# Nanobody variants against a Streptomyces bulb-type lectin domain-containing protein

The target is a bulb-type lectin domain-containing protein from Streptomyces.

Target sequence: MTSKPKGKLMRTLMVGAAVLASLTLTTSAHAAAGSDHLNAGEALYPGQSISNETASGLTTLTMQDNGDLVLQASDGRVCWHSNTTTGFYAIYQSDDNFVVYDQGNHPVWASGTQGDGGDTTNVNMYGQVWVGEDEITGGYCVQ

Starting nanobody, numbered sequentially along its chain: QVQLQESGGGLVQAGGSLRLSCAASGNISSLGTMGWYRQAPGKEREFVAAINDDGSTNYADSVKGRFTISRDNAKNTVYLQMNSLKPEDTAVYYCASLADQYWGQGTQVTVSS

Modelled complex:
Amino acid sequence: MTSKPKGKLMRTLMVGAAVLASLTLTTSAHAAAGSDHLNAGEALYPGQSISNETASGLTTLTMQDNGDLVLQASDGRVCWHSNTTTGFYAIYQSDDNFVVYDQGNHPVWASGTQGDGGDTTNVNMYGQVWVGEDEITGGYCVQ
Amino acid sequence: QVQLQESGGGLVQAGGSLRLSCAASGNISSLGTMGWYRQAPGKEREFVAAINDDGSTNYADSVKGRFTISRDNAKNTVYLQMNSLKPEDTAVYYCASLADQYWGQGTQVTVSS
């Protein structure tokens, strides 16, 4: 199950009456963006990412403001990218396709995995991106 | 198959407010991310706002601070509250289910100066 995240990025529920005051700046920890996976219908908007800890540090898949969907190792090396310039959001669709759309909602990249099965798009602990049951990045994004 | 129906459009003076609604019907198991788009005459369709299942939102820069997207999952309805309207907000507004790429037929918003 190397593609299947364990869903543990929501490790801290900040509790307290003082959350309103002292700490707690934690509200964004609950979004699907910022975890290791997207469920069907969930999207990355510009600047948002999913990530997982690997042996060499955090590997991150980011929908960048420049229109590119990019997988990077902890040292910033680009391991894979959609090679798009007009992408706006990336979404894992209910048909099991992972698609980058522009601001006019035209597809500009797709994984082409529709119908292949699975229930998430994820970054696993080996720095691979899986769309459902298909590994799409062709290698290990570590170091 | 999901059907989306927008309502709440109309004519309003600049500085005014409108609230659009998007009711989803049909074979709904989960709507996923819902969005509002708009298209003015002679222009390309453009993103306005989106709301994810967890309630998190994203806005186009041109509407940030003036428009608020929200959802009521019990009613399968998404709303767009539009405040401080400007003539450049004049467009047909479309609701969309982005997970499945279903689109409504649109509702006209016209902002007079």

Every structure and outcome here is a model's prediction, and none comes from a laboratory measurement.

## Variant 1

The starting nanobody, as the current lead, receives p.Ala50Gln, p.Asn58Asp and p.Leu98Met. Its Ala50 and Asn58, in CDR2, both rest against target Tyr45, while Leu98, in CDR3, lies on target Tyr89.

The variant ranks far worse, and the model cannot place it with confidence. Extra bulk and a new charge beside Tyr45 are plausible causes, but the three effects cannot be separated.

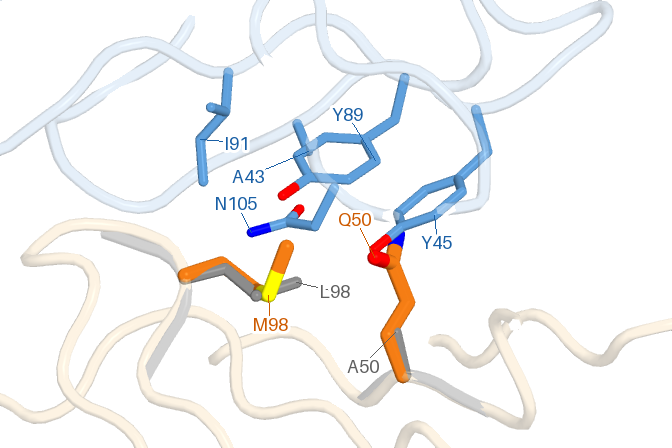
Substitutions p.Leu98Met and p.Ala50Gln are laid onto the earlier pose near target Tyr45 and Tyr89, with old side chains gray, new ones orange and target residues blue. In every panel, a dashed line is a polar contact in that particular model; the discussion ignores those that don't recur across predictions.

## Variant 2

Next come p.Asp54Pro, p.Leu98Ile and p.Ala99Leu. Asp54, in CDR2, only grazes target His30, Ala31 and Ala32. Leu98 contacts target Tyr89, and Ala99 forms a backbone-to-backbone hydrogen bond with target Ser94.

The combination is predicted to be severely damaging, and no reliable pose emerges. Proline restricts the backbone, isoleucine branches closer to it than leucine does, and leucine needs more room than alanine. Any of these could disturb the fit.

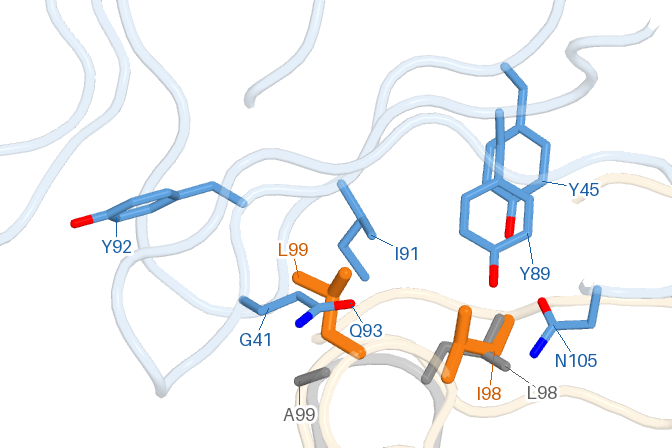
Substitutions p.Leu98Ile and p.Ala99Leu are overlaid on the earlier pose beside target Gly41, Tyr89 and Ile91.

## Variant 3

This variant pairs p.Gly32Asp with p.Asn58Leu. Gly32, in CDR1, brushes target Gly41, and Asn58 sits against target Tyr45.

By the model, it is less likely to bind. Asp32 now presses on Gly41, and Leu58 reaches target Phe88 as well as Tyr45, but the pose shifts. Binder Thr33 loses its backbone-to-backbone bond with Gly41, binder Phe47 leaves Tyr45, and binder Gln101 loses its hydrogen bond to target Tyr101. The new packing seems to cost more than it supplies.

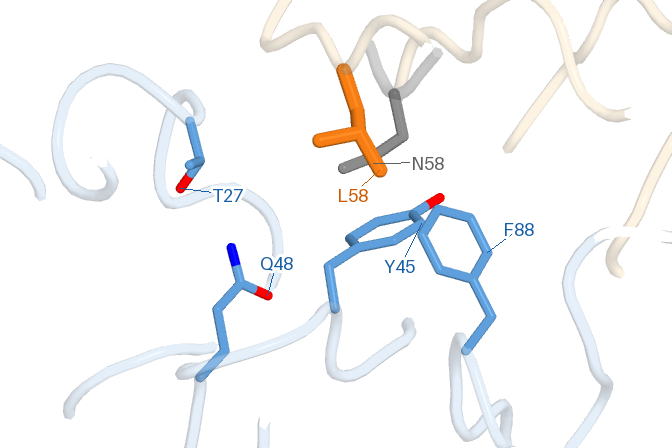
Substitution p.Asn58Leu is shown with target Tyr45, Gln48 and Phe88.

## Variant 4

Here p.Ala99Leu is made alone, at the CDR3 residue whose backbone bonds to that of target Ser94.

The substitution is predicted to be harmful. Leu99 contacts target Ala40, Gly41, Gln93 and Ser94, but the backbone hydrogen bond is gone. The larger side chain probably holds the two main chains apart. The starting design remains the current lead.

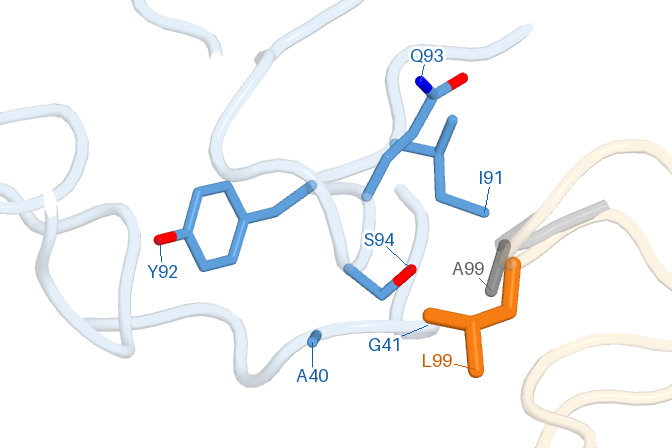
Substitution p.Ala99Leu appears among target Ala40, Gly41, Gln93 and Ser94.

## Variant 5

The substitution p.Asn58Tyr puts an aromatic ring where a small amide meets target Tyr45.

This variant ranks better and becomes the current lead. Tyr58 spreads across target Tyr45, Pro46 and Phe88, and binder Gln101 gains a hydrogen bond to target Tyr89. Aromatic rings pack well against proline and other aromatics, which may explain the gain in this setting.

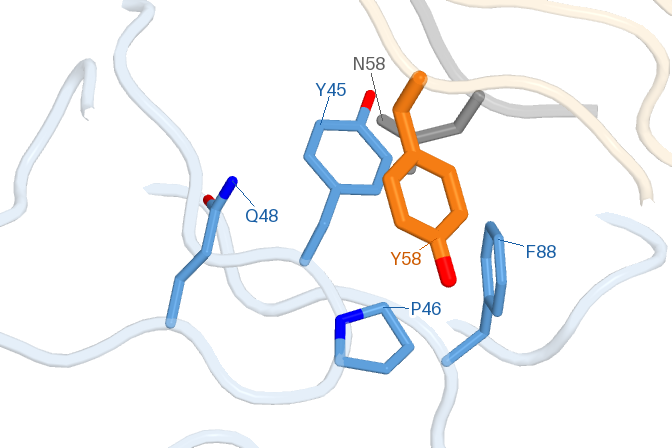
Substitution p.Asn58Tyr is drawn beside target Tyr45, Pro46 and Phe88.

## Variant 6

The current lead receives p.Ala50Pro, p.Ser56Tyr and p.Ala99Leu. Ala50 touches target Tyr45, Ser56 in CDR2 skims target Ser28, and Ala99 makes the backbone bond to target Ser94.

The result is far less likely to bind, by the model. Pro50 stays on Tyr45, and Tyr56 reaches target His30 and Gln48. Leu99 meets target Ala40, Gly41 and Ser94, again without the backbone bond. Binder Phe47 gives up Tyr45 and gains packing against target Gln103. Leu99 probably contributes, as in variant 4, but the others may share the blame.

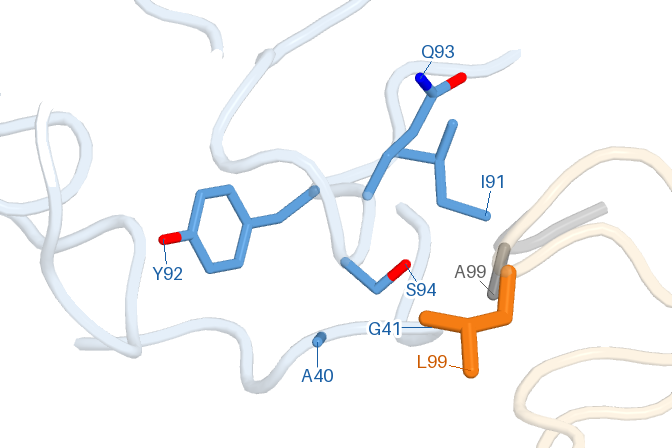
Substitution p.Ala99Leu is shown near target Ala40, Gly41 and Ser94.

## Variant 7

The substitutions p.Ala50Gln and p.Leu98Asn replace nonpolar side chains that lie against target Tyr45 and Tyr89, respectively.

Together they are predicted to be very harmful, leaving no dependable pose. Amides are costly to bury without hydrogen-bond partners, so either may be a poor match for a tyrosine face.

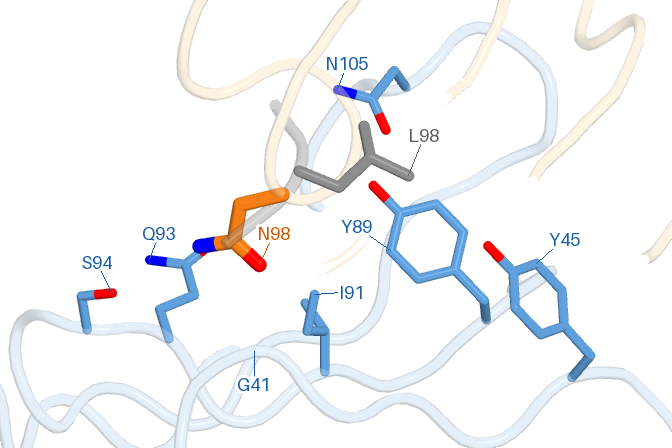
Substitution p.Leu98Asn is superimposed on the earlier pose near target Tyr89 and Ile91.

## Variant 8

With p.Tyr58Glu, an acidic side chain replaces the ring that covers target Tyr45, Pro46 and Phe88.

The variant ranks worse than the current lead. Glu58 keeps the Tyr45 contact and hydrogen-bonds to target Gln48, while binder Asp54 gains a bond to the backbone of target Ala31. These polar links apparently do not make up for leaving Pro46 and Phe88 and bringing a charge to a largely nonpolar patch.

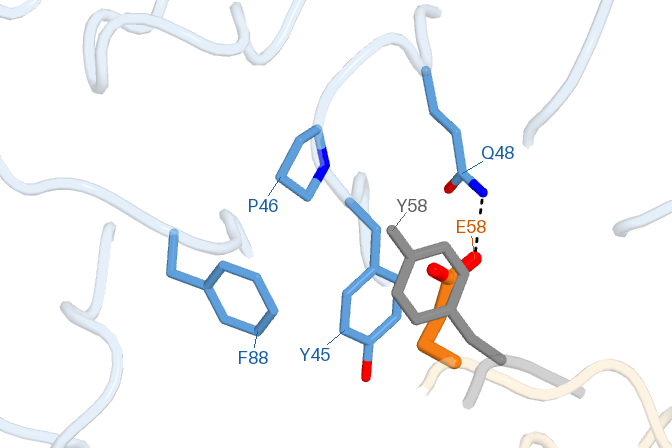
Substitution p.Tyr58Glu is seen with target Tyr45, Pro46, Gln48 and Phe88.

## Variant 9

This variant combines p.Tyr58Asn with p.Ala99Tyr. Tyr58 lies over target Tyr45, Pro46 and Phe88, and Ala99 pairs through its backbone with target Ser94.

The pair is predicted to be highly damaging, and the model settles on no trustworthy arrangement. The sequence differs from the starting design only by Tyr99, which suggests that a ring is too large for the close approach to Ser94.

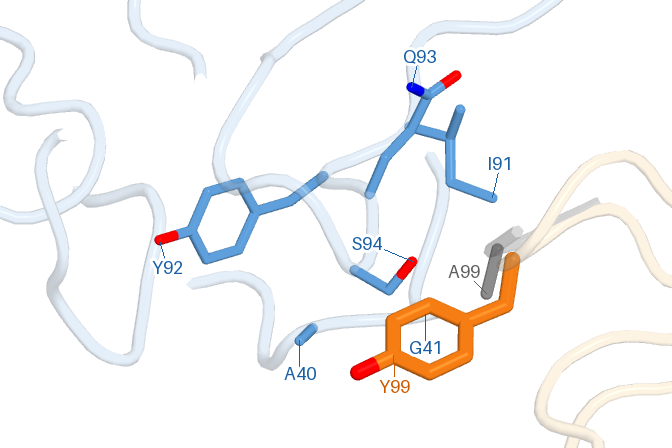
Substitution p.Ala99Tyr is drawn with target Gly41, Gln93 and Ser94.

## Variant 10

The substitutions are p.Asp54Ser, p.Leu98Pro and p.Asp100Thr. In the current lead, Asp54 has no lasting target contact, Leu98 rests on target Tyr89, and Asp100 in CDR3 hydrogen-bonds to target Ser94.

The model rates this variant less likely to bind. Ser54 stays free and Pro98 still meets Tyr89, but Thr100 only grazes Ser94. Binder Gln101 loses its bond to Tyr89, while binder Thr33 gains contact with target Tyr45. A reshaped CDR3 is a plausible cause, though no substitution is isolated.

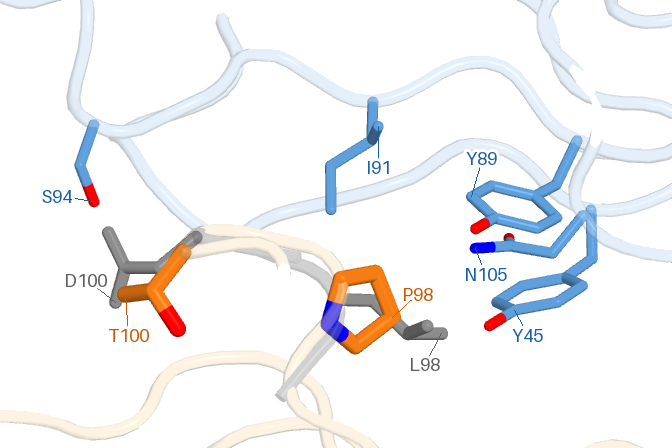
Substitutions p.Leu98Pro and p.Asp100Thr are shown near target Tyr89 and Ser94.

## Variant 11

The substitution p.Asp53Trp enlarges a CDR2 residue that has no persistent contact with the target.

It is predicted to be tolerated, with essentially no change in rank, and is not carried forward. Trp53 lies against target Glu42 and hydrogen-bonds to it, and binder Thr33 picks up target Tyr45. Contacts at this probably exposed edge seem to add little.

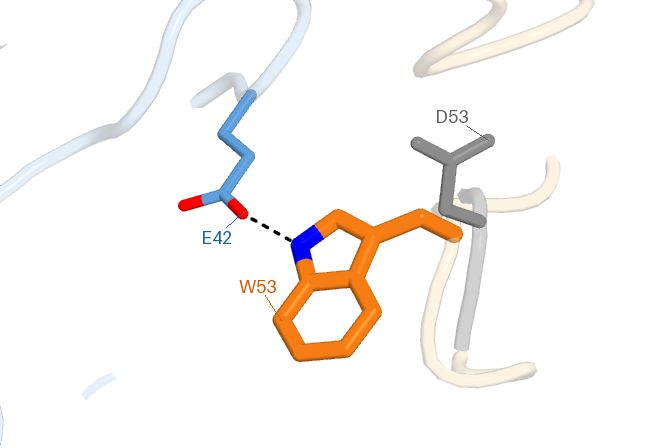
Substitution p.Asp53Trp appears next to target Glu42.

## Variant 12

Two serines enter through p.Asn52Ser and p.Ala99Ser. Asn52, in CDR2, lightly touches target Tyr45, and Ala99 holds the backbone bond to target Ser94.

The pair is predicted to be advantageous, and this variant becomes the current lead. Ser52 makes no steady contact. Ser99 keeps the bond to Ser94, consistent with a small residue fitting here, while binder Thr33 loses its backbone-to-backbone bond with target Gly41. The contacts do not explain the gain, and neither serine can be credited alone.

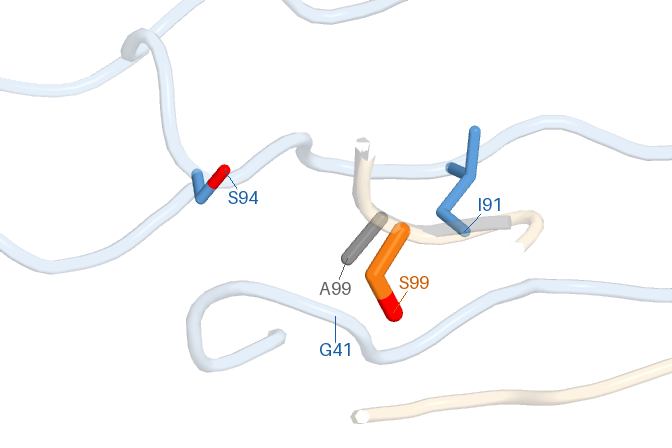
Substitution p.Ala99Ser is shown with target Gly41, Ile91 and Ser94.

## Variant 13

The current lead takes p.Thr33Gln, p.Ala50Tyr and p.Asp100Thr. Thr33, in CDR1, hydrogen-bonds to the backbone of target Gly41, Ala50 abuts target Tyr45, and Asp100 bonds to target Ser94.

This variant ranks far worse, and its position on the target is uncertain. Glutamine may be too long to reproduce the threonine's bond, and a ring at 50 may crowd Tyr45. Every replacement of Ala50 so far accompanies a large drop, though always with other substitutions present.

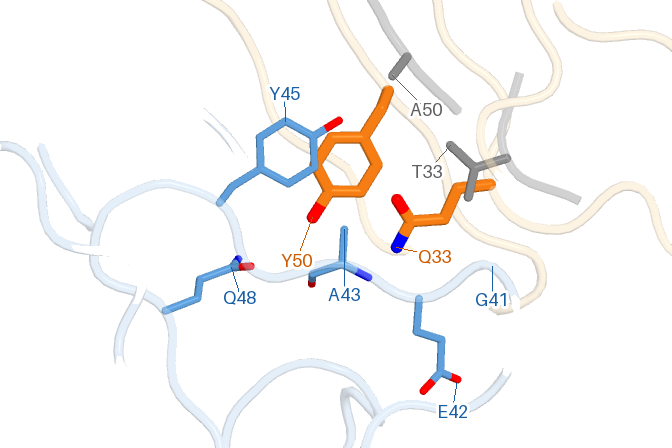
Substitutions p.Thr33Gln and p.Ala50Tyr are drawn near target Gly41, Glu42 and Tyr45.

## Variant 14

On its own, p.Leu98Phe exchanges the aliphatic side chain on target Tyr89 for an aromatic one.

The exchange is predicted to be harmful. Phe98 still contacts Tyr89, and binder Tyr37 gains packing against target Gly104, so no lost contact accounts for the decline. The site may prefer leucine's particular shape over nonpolar bulk in general.

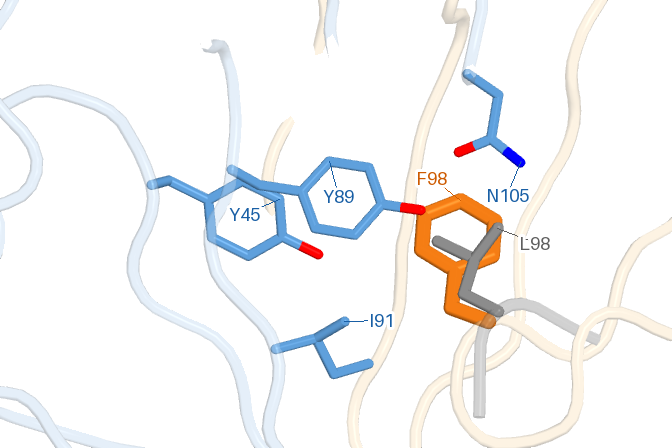
Substitution p.Leu98Phe is seen beside target Tyr89 and Ile91.

## Variant 15

The substitution p.Asp53Trp returns, now with Ser52 and Ser99 present. Asp53 still has no stable target contact.

The change is predicted to be harmless but no real help, so the current lead stands. This time Trp53 finds no steady partner, although binder Thr33 regains its backbone-to-backbone bond with target Gly41. The earlier contact with target Glu42 thus looks incidental.

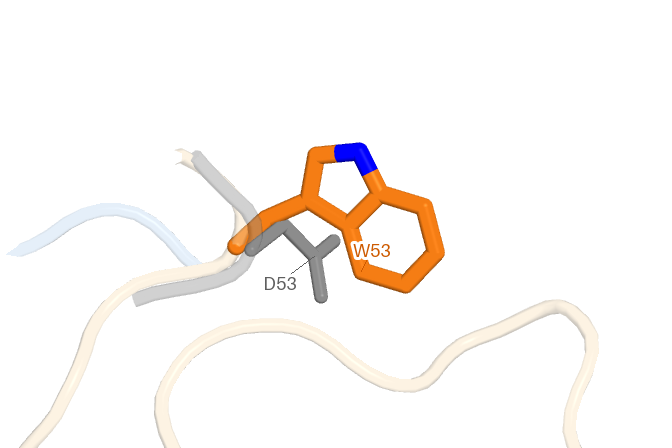
Substitution p.Asp53Trp is shown with no target residue near enough to draw.

## Variant 16

Here p.Asp54Ser alone removes a charge from a CDR2 residue that makes no consistent target contact.

The variant ranks about the same and is not kept. Ser54 also stays clear of the target. This indifference suggests that the decline in variant 10 comes from its CDR3 substitutions.

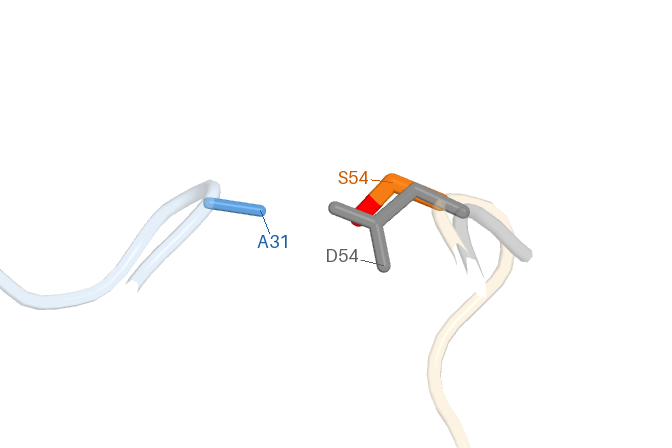
Substitution p.Asp54Ser is drawn near target Ala31.

## Variant 17

The substitution p.Tyr58Ala trims to a methyl group the side chain spanning target Tyr45, Pro46 and Phe88.

By the model, binding becomes much less likely. Ala58 touches only Tyr45, and the pose moves. Binder Thr33 regains its backbone-to-backbone bond with target Gly41, and binder Phe47 gains packing on target Gln103. Alanine may be too small to steady the nanobody against the Tyr45 patch.

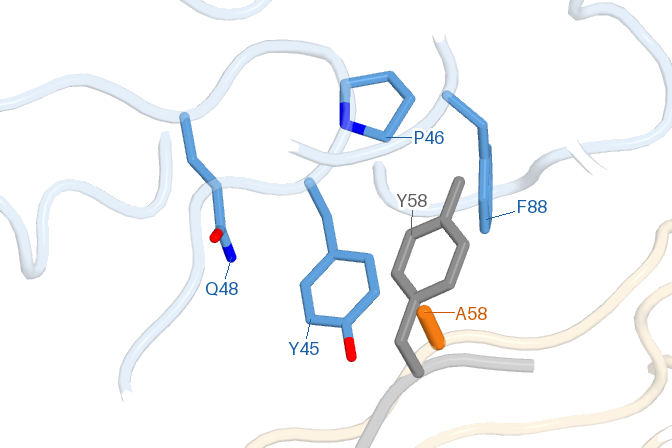
Substitution p.Tyr58Ala is shown with target Tyr45, Pro46 and Phe88.

## Variant 18

This variant combines p.Asp53Ser, p.Tyr58Asn and p.Ser99Ala. Asp53 has no regular target partner, Tyr58 covers target Tyr45, Pro46 and Phe88, and Ser99 bonds through its backbone to target Ser94.

The combination is predicted to be helpful and becomes the current lead. Ser53 stays free, Asn58 contacts only Tyr45, and Ala99 preserves the backbone bond. Binder Thr33 recovers its backbone-to-backbone bond with target Gly41, while binder Asp100 loses its bond to Ser94.

The contacts offer no clear explanation, but the ring at 58 is evidently dispensable here. Removing a charge from the loop nearest target Glu42 might help, although p.Asp53Trp does so without benefit.

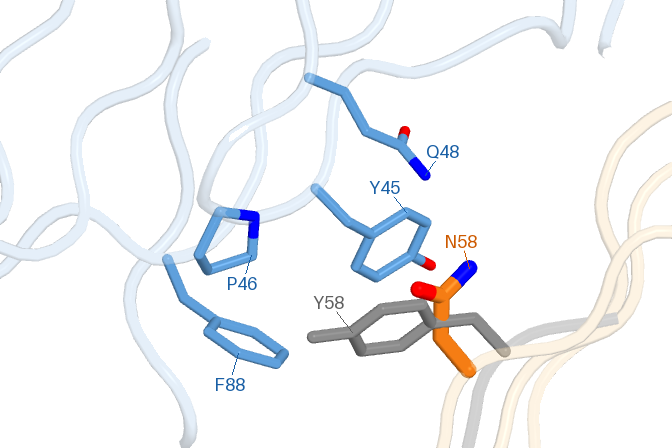
Substitution p.Tyr58Asn is seen beside target Tyr45, Pro46 and Phe88.

## The resulting design

Variant 18 is the best overall, ranking far better than the start, with a confidently predicted interface.

Final sequence: QVQLQESGGGLVQAGGSLRLSCAASGNISSLGTMGWYRQAPGKEREFVAAISSDGSTNYADSVKGRFTISRDNAKNTVYLQMNSLKPEDTAVYYCASLADQYWGQGTQVTVSS

Because positions 58 and 99 have reverted, it differs from the start only by p.Asn52Ser and p.Asp53Ser. Neither serine steadily touches the target, so their joint benefit may be indirect, perhaps through the shape of CDR2.

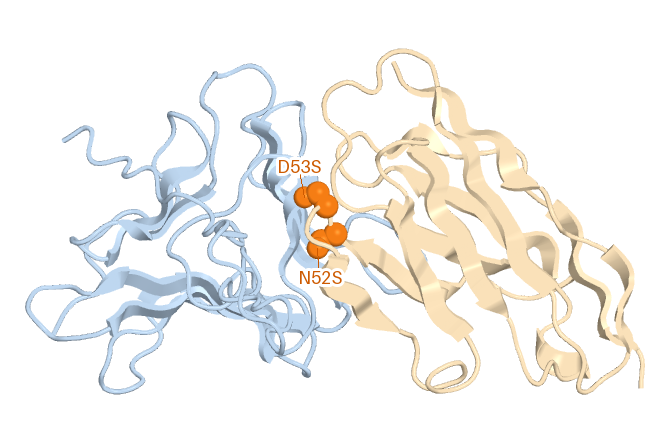
The whole final complex shows the target in pale blue and the binder in pale orange, with side chains that differ from the start as orange spheres.

## What the target wants from a binder

The predictions favor a binder that covers the target's aromatic residues and pairs closely with its backbone. In the framework, binder Phe47 lies on target Tyr45 and Phe88 and bonds to the backbone of target Gln103. Binder Tyr37 and Trp103 meet target Asn105, and binder Arg45 bonds to the backbone of target Gly104. In CDR3, binder Gln101 hydrogen-bonds to target Tyr89, Tyr101 and Asn105. None of these binder positions is varied, so their preferences remain untested.

Elsewhere, the model favors keeping binder Thr33 at target Gly41, Ala50 at target Tyr45 and Leu98 at target Tyr89, though the evidence at 33 and 50 comes only from combined substitutions. Position 99 suits alanine or serine, which preserve the backbone bond to target Ser94. Position 58 can take tyrosine or asparagine, depending on the surrounding sequence, and serines are favored as a pair at 52 and 53.

The predictions argue against bulk at 99, phenylalanine at 98, and alanine or glutamate at 58. They also discourage adding contacts at the expense of the established pose or the backbone pairing with target Ser94.